Biochemist: The starting design is a 123-residue nanobody against diazepam-binding inhibitor-like 5.

The target sequence is MFLTLHPPAFSAGHHLERAEGPSLSTPMCQVEFEMACAAIKQLKGPVSDQEKLLVYSYYKQATQGDCNIPAPPATDLKAKAKWEAWNENKGMSKMDAMRIYIAKVEELKKNEAG

The nanobody sequence is QVQLQESGGGLVQAGGSLRLSCTTSGFTVSPAAKSWFRQAPGEEREFVGAIWWLGGSTDYADSVKGRFTISRDNAKNTFYLQMNSLKTEDTAVYYCAALRLSLDFLDSDRIYWGQGTQVTVSS

A model of the two together, with the target as the first chain:
Amino acid sequence: MFLTLHPPAFSAGHHLERAEGPSLSTPMCQVEFEMACAAIKQLKGPVSDQEKLLVYSYYKQATQGDCNIPAPPATDLKAKAKWEAWNENKGMSKMDAMRIYIAKVEELKKNEAG
Amino acid sequence: QVQLQESGGGLVQAGGSLRLSCTTSGFTVSPAAKSWFRQAPGEEREFVGAIWWLGGSTDYADSVKGRFTISRDNAKNTFYLQMNSLKTEDTAVYYCAALRLSLDFLDSDRIYWGQGTQVTVSS
């Protein structure tokens, strides 16, 4: 090790816990969100259509914010269903959507046994 | 595997009412969208209406607005088309359809169709 000693040992204290609140929350949330996006692709158990739609809804709100495109025609069932899901969480902050997405993916991972 | 089955079709006089049912099986939970289409002889299949699972909003073709209502009973895995003030122009085979979305937006979304039920509106 280049430092046989510790780096200039700055405090006998623990550098102290207080600073971690907001910065810990923010960087961990982004990392956890990216891990959740990767994990969702690895799920092997059944995921309900309801849960797929909720995951989609929170993902779109988290990454793109409020739904801001016109509704597609209802005859295009796929496009319209996705638009309706995205629009459902209008007004939710990106950060709140990210937290809910992370929590939902963790729930789905626990339910894979079923 | 996944199956949709319509019921409730039949012969009804103009001005009358009829309720169609679509029972779904092989889904673990409610699909993303539930819809009705119809096809008259010699015509292309046309959209009648849909109910979107998230939020529960509905859309209808202009020709049926105010007369037809889609509803669902998720506990019974069934959704309905209530048809009021029927006209001879409503005579068709009615199909239910359900949309299953793929997880994580892979392009494997699927629309499942029932076999159809005949509705005949006599004058």
């Amino acid at each position: 090790m280049f430092l046989t000693l510790h780096p200039p040992a700055f405090s006998a204290g623990h550098h102290l816990e207080r600073a971690e609140g907001p910065s810990l929350s923010t960087p961990m949330c982004q990392v956890e969100f990216e891990m959740a996006c990767a994990a969702i692709k690895q799920l092997k158990g059944p995921v309900s259509d309801q849960e797929k739609l909720l995951v989609y809804s929170y993902y779109k709100q988290a990454t793109q914010g409020d739904c801001n495109i016109p509704a597609p025609p209802a005859t295009d069932l796929k496009a319209k269903a996705k638009w309706e899901a995205w629009n459902e969480n209008k007004g939710m902050s990106k950060m709140d959507a990210m937290r809910i997405y992370i929590a939902k993916v963790e729930e789905l991972k626990k339910n894979e046994a079923g | 595997q996944v199956q949709l089955q319509e019921s409730g079709g039949g012969l009804v006089q103009a001005g009358g009412s009829l309720r169609l049912s679509c029972t779904t099986s092989g889904f673990t939970v409610s699909p993303a969208a539930k819809s009705w289409f119809r096809q008259a002889p010699g015509e292309e299949r046309e959209f009648v209406g849909a109910i979107w699972w998230l939020g529960g909003s509905t859309d209808y073709a202009d020709s049926v607005k105010g007369r037809f209502t889609i509803s669902r009973d998720n506990a019974k895995n069934t959704f309905y088309l209530q048809m009021n003030s029927l006209k001879t122009e409503d005579t068709a085979v009615y199909y239910c359809a359900a949309l299953r979305l793929s997880l994580d937006f892979l392009d494997s979304d699927r629309i499942y169709w029932g076999q159809g039920t005949q509705v005949t509106v006599s004058s």

How does it sit?

Structural biologist: Mainly across two helical stretches of the target, around D49 to Y56 and L77 to E88. Numbering each chain sequentially, without an antibody scheme, CDR1 lies by target S48 and D49, CDR2 spans target L53 and E84, and CDR3 reaches target K52 and K78. All these structures, and every effect on binding, come from computation rather than experiment.

Biochemist: Is predicted binding gained or reduced with S30P in the binder?

Structural biologist: Reduced. Binder S30 in CDR1 only grazes target D49 and Q50, and the mutant has no reliable pose. With so little contact to lose, I suspect proline constrains the loop unfavorably.

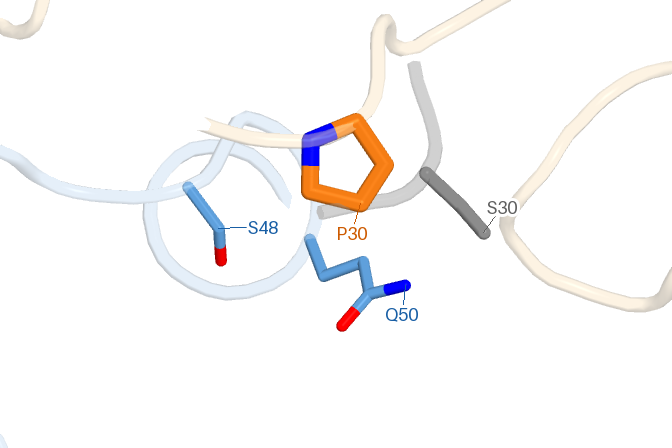
S30P near target S48 and Q50, with the old side chain gray, the new one orange and target residues blue. Here and below, any dashes link polar atoms that lie close in one sampled model; the text counts only contacts that most of the models share.

Biochemist: Does the L54I+I111F mutant gain or lose predicted affinity?

Structural biologist: It loses a great deal. Binder L54 in CDR2 rests against target L53, A85 and E88, and binder I111 in CDR3 against target L77. The new shapes may fit poorly, but no dependable pose emerges, and neither substitution can be blamed alone.

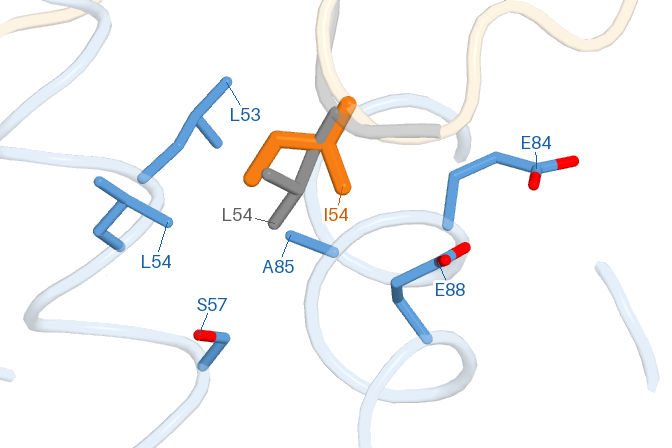
L54I among target L53, L54, A85 and E88.

Biochemist: Would L103R be expected to weaken binding?

Structural biologist: No, it comes out about equivalent. Binder L103 in CDR3 nestles against target I40, V47 and K52. Arginine instead touches target L43 and K44 and hydrogen-bonds to the L43 and G45 backbones, apparently an even trade.

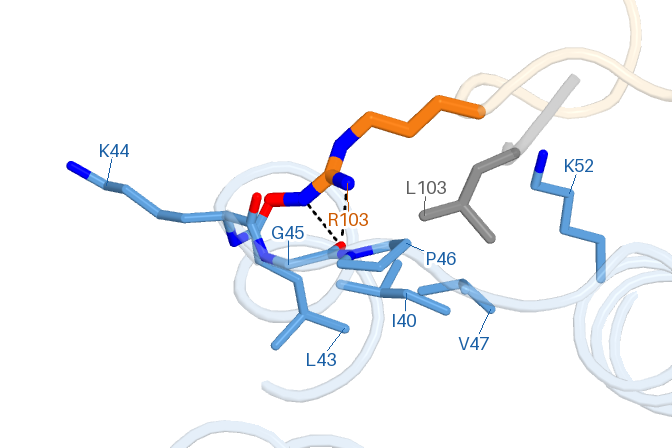
L103R beside target I40, L43, G45, V47 and K52.

Biochemist: Is modelled binding gained or reduced with V29L?

Structural biologist: Neither; it's essentially unchanged. Binder V29 in CDR1 contacts target S48 and D49, while leucine keeps only S48. Extra hydrocarbon seems to offer this polar patch little.

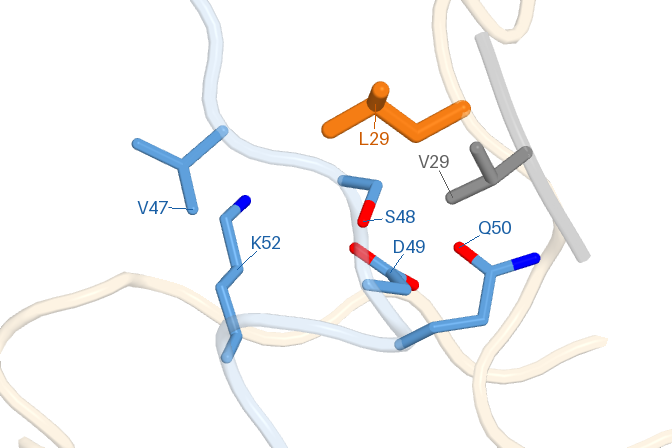
V29L near target S48, D49 and Q50.

Biochemist: Does V29S gain or lose affinity in the predictions?

Structural biologist: It gains, becoming the best design so far. Serine still touches target S48, and hydrogen-bonds to Q50 and the D49 backbone. Its hydroxyl probably satisfies polar partners that valine and leucine cannot.

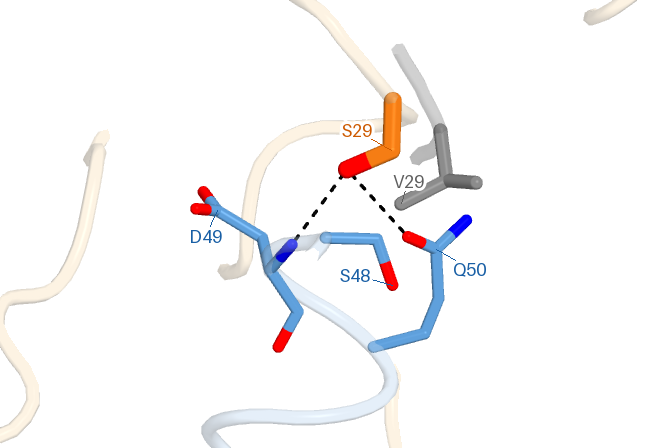
V29S with target S48, D49 and Q50.

Biochemist: Does adding L54Y+D107Q make that a weaker predicted binder?

Structural biologist: Not weaker, just comparable. Tyrosine keeps the leucine's contacts with target A85 and E88 and adds target L53, L54 and S57. Binder position 107 in CDR3 makes no lasting contact either way. The contacts don't explain why the broader footprint brings nothing.

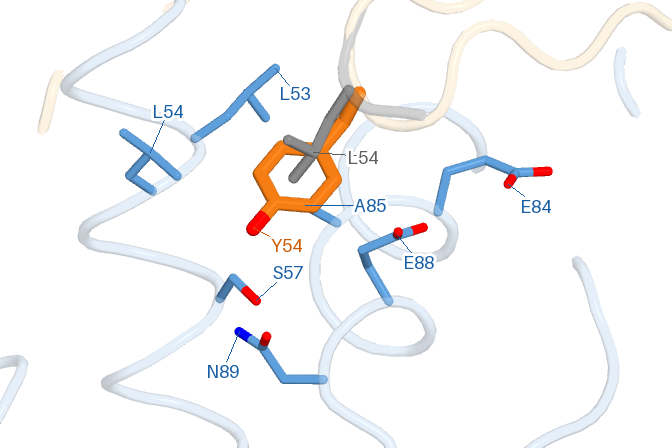
L54Y among target L53, L54, S57, A85 and E88.

Biochemist: Is computed binding gained or reduced with W52F+G55T?

Structural biologist: Gained, so both CDR2 substitutions join V29S. Phenylalanine covers the same target residues as tryptophan: A74, L77, K80, A81 and E84. Where glycine only brushes target E88, threonine lies against E84 and E88 and hydrogen-bonds to E84. Elsewhere, binder A32 and L101 pick up target D49, while binder I111 loses its contacts. The new hydrogen bond may help, but the two effects aren't separated.

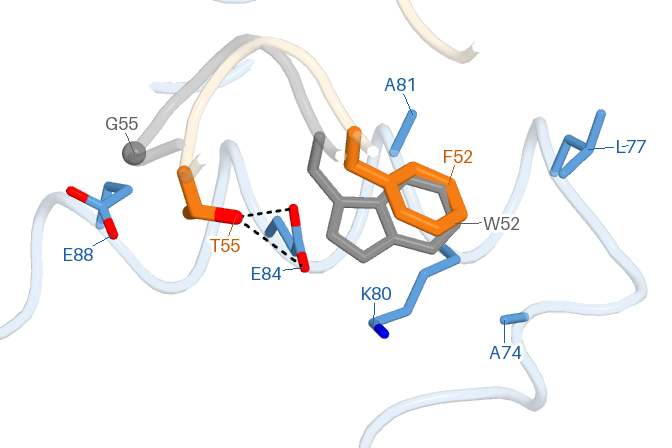
W52F+G55T facing target L77, K80, A81, E84 and E88.

Biochemist: On this background, does L103R gain or lose predicted affinity?

Structural biologist: Neither; affinity is about conserved. Leucine's contacts with target I40, L43, V47 and K52 give way to hydrogen bonds with the backbone of target L43, K44 and G45. This edge seems to accept either chemistry.

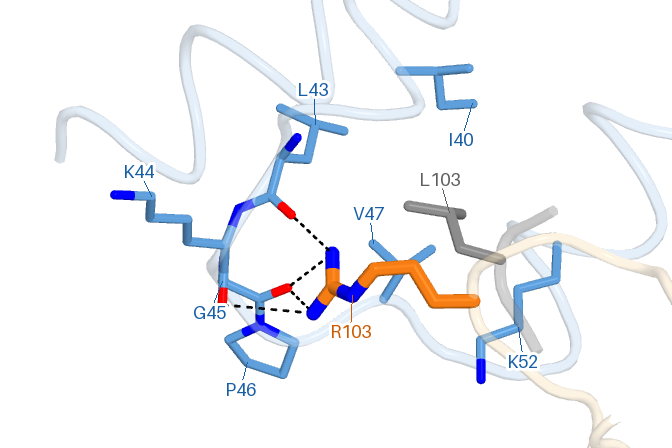
L103R beside target L43, K44, G45 and V47.

Biochemist: Is F105L expected to be a weaker binder?

Structural biologist: No, roughly equivalent. Binder F105 in CDR3 leans on target K52, Y56 and K82, with a backbone hydrogen bond to K82. Leucine retains only Y56, suggesting the rest contributes little.

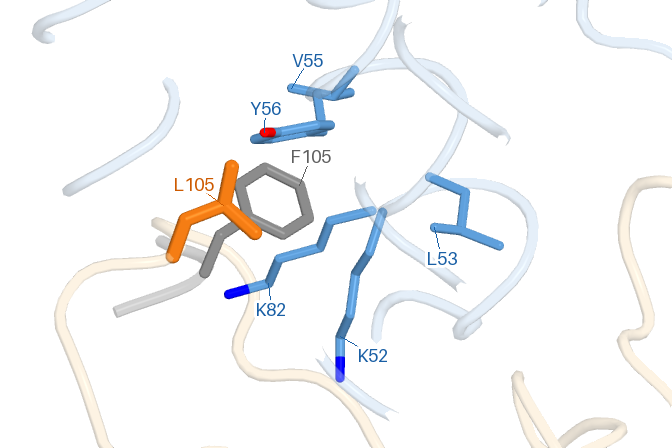
F105L near target K52, Y56 and K82.

Biochemist: Does predicted binding rise or fall with A33M+L101W?

Structural biologist: It falls sharply. Binder A33 in CDR1 touches target L77, while binder L101 in CDR3 fits against target D49, K52 and L53, its backbone hydrogen-bonding to D49 and K52. The mutant cannot be placed with confidence. Both side chains grow, so crowding at either site is plausible.

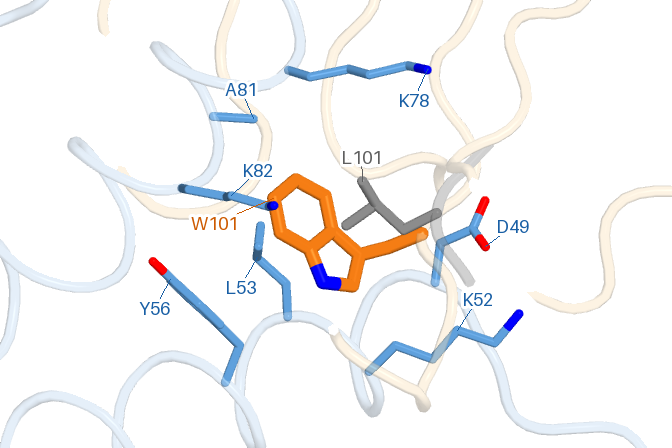
L101W among target D49, K52, L53 and K78.

Biochemist: Does W53A gain or lose modelled affinity against the best design so far?

Structural biologist: Neither; it holds about steady. Binder W53 in CDR2 covers target Q50 and L53, whereas alanine scarcely reaches Q50. Some contacts elsewhere lapse, but binder L54 picks up target L53, perhaps compensating for the missing ring.

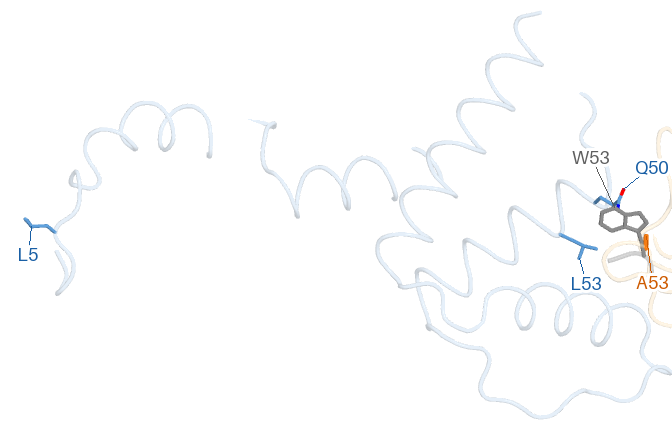
W53A with target Q50 and L53.

Biochemist: Would A32R+F52W weaken predicted binding?

Structural biologist: Yes, greatly, and no trustworthy pose remains. Binder A32 in CDR1 sits against target D49 and hydrogen-bonds to it through the backbone, so arginine may lack room despite its complementary charge. Tryptophan at binder position 52 fits in the starting design, which makes arginine my suspect, though it isn't tested alone.

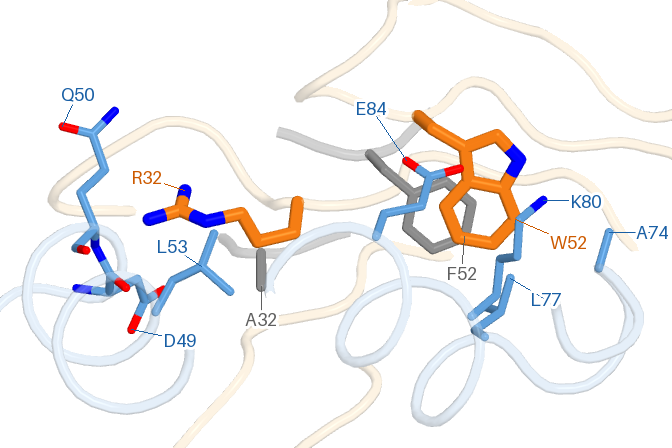
A32R+F52W near target D49, Q50, L77, K80 and E84.

Biochemist: Is computed binding gained or reduced with F52L?

Structural biologist: Much reduced. Leucine keeps target K80, A81 and E84 but loses A74 and L77, and binder L54 slips off target E88. Both phenylalanine and tryptophan can span that patch, so it seems to need a broad aromatic face.

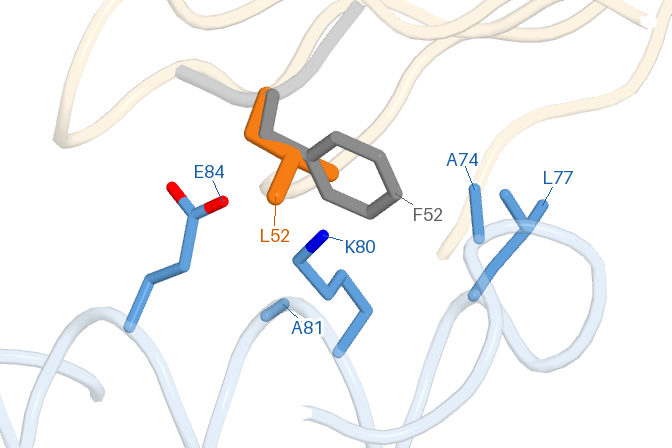
F52L facing target A74, L77, K80, A81 and E84.

Biochemist: Does the L99Y mutant gain or lose predicted affinity?

Structural biologist: Neither, to any clear degree. This CDR3 tyrosine keeps leucine's contacts with target L77 and K78 and adds A81. Binder R100 gains a salt bridge to target D49, but binder A32 and L101 lose their backbone hydrogen bonds to it, so the changes may cancel.

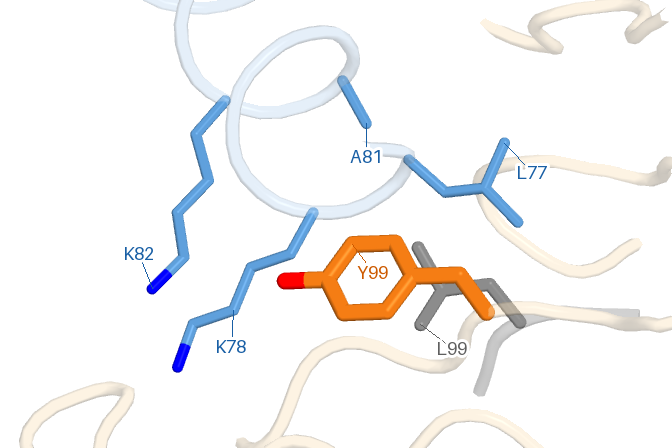
L99Y beside target L77, K78 and A81.

Biochemist: Does W53L make a weaker binder in the predictions?

Structural biologist: Stronger, in fact, and it is carried forward. Leucine contacts target D49 and Q50 in place of tryptophan's Q50 and L53. The neighbouring binder L54 leaves target E88 and settles against target L53 and L54. Since alanine brings no gain, a medium side chain may be what frees that neighbour while keeping useful contact itself.

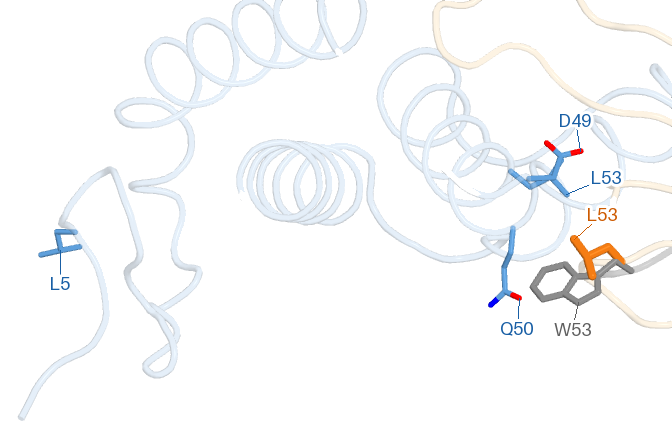
W53L with target D49, Q50 and L53.

Biochemist: Is modelled binding gained or reduced with A32R+S57L+S102E?

Structural biologist: Heavily reduced, with no credible pose. Binder A32 adjoins target D49, binder S57 in CDR2 hydrogen-bonds to target E84, and binder S102 in CDR3 skims target K52. Arginine is again suspect, but losing the hydroxyl at 57 or adding charge at 102 could also matter.

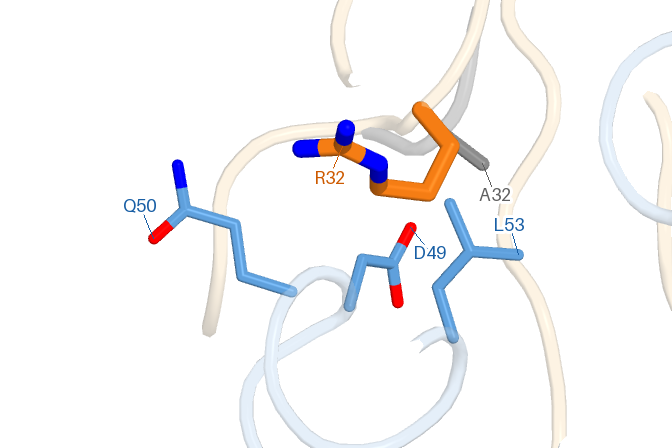
A32R near target D49, Q50 and L53.

Biochemist: Does A33V+K34Y+L106D gain or lose predicted affinity?

Structural biologist: It gains, and all three enter the best design so far. In CDR1, valine touches target L77 as alanine does, and binder position 34 makes no persistent contact before or after. In CDR3, aspartate just reaches target K78, where leucine has no stable partner. Binder L101 also gains target K78, while binder F52 loses target A74. Snugger packing, charge attraction or loop reshaping could each contribute; the contacts don't settle it.

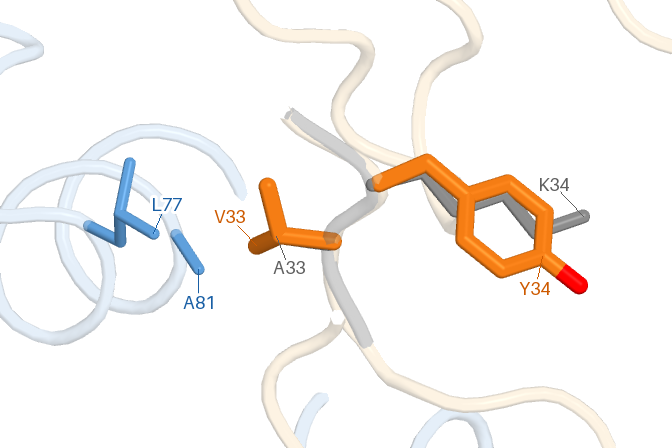
A33V+K34Y near target L77 and A81, with the old binder superimposed on the new pose.

Biochemist: Would D59A+F105R be expected to weaken binding?

Structural biologist: No, it's about equivalent, so the design stays as it is. Binder D59 in CDR2 touches target A74 and forms a salt bridge with K80; alanine merely grazes A74. Binder F105 contacts target K52, L53, Y56 and K82, with a backbone hydrogen bond to K78; arginine holds nothing steadily. The contacts leave unexplained why these losses cost so little.

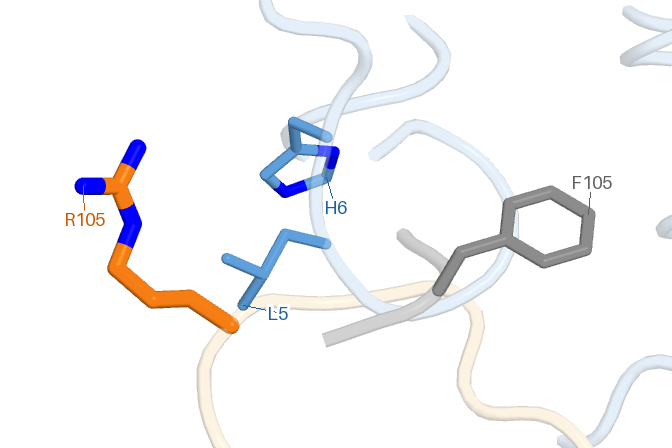
F105R with target L5 and H6, the old binder superimposed on the new pose.

Biochemist: Which design is best overall?

Structural biologist: The one carrying V29S+A33V+K34Y+W52F+W53L+G55T+L106D. It is predicted to bind far better than the start, and its interface is modelled with confidence.

Its sequence is QVQLQESGGGLVQAGGSLRLSCTTSGFTSSPAVYSWFRQAPGEEREFVGAIFLLTGSTDYADSVKGRFTISRDNAKNTFYLQMNSLKTEDTAVYYCAALRLSLDFDDSDRIYWGQGTQVTVSS

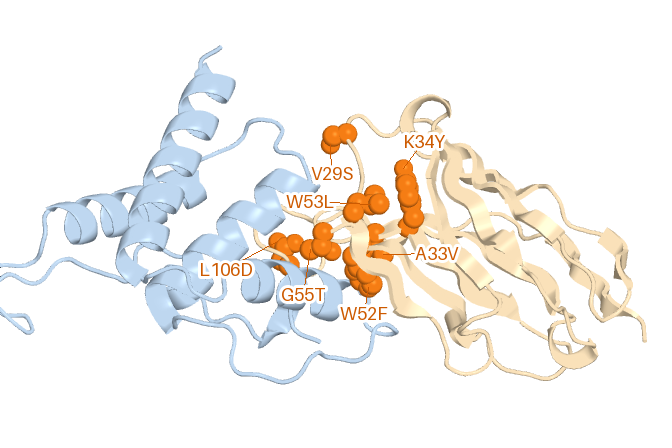
The whole final complex, with the target pale blue, the binder pale orange and side chains that differ from the start as orange spheres.

Biochemist: So what does this target want from a binder?

Structural biologist: The predictions favor an aromatic residue at binder position 52, over target K80, A81 and E84, with the hydroxyls of binder T55 and S57 nearby to bond to E84. By target S48, D49 and Q50, they favor a small polar serine at binder 29 and a medium-sized leucine at binder 53. The best design also keeps binder A32 and L101, whose backbones bond to target D49, and sets nonpolar binder V33 and L99 against target L77, though their individual contributions aren't established.

Binder positions 99, 103 and 105 tolerate the alternatives tried, and extra contacts alone don't guarantee better predicted binding. The predictions argue against proline at binder 30 and leucine at 52. Less certainly, because the evidence comes from combinations, they warn against L54I+I111F and against bulky replacements at close-fitting sites, such as arginine at binder 32 or A33M+L101W.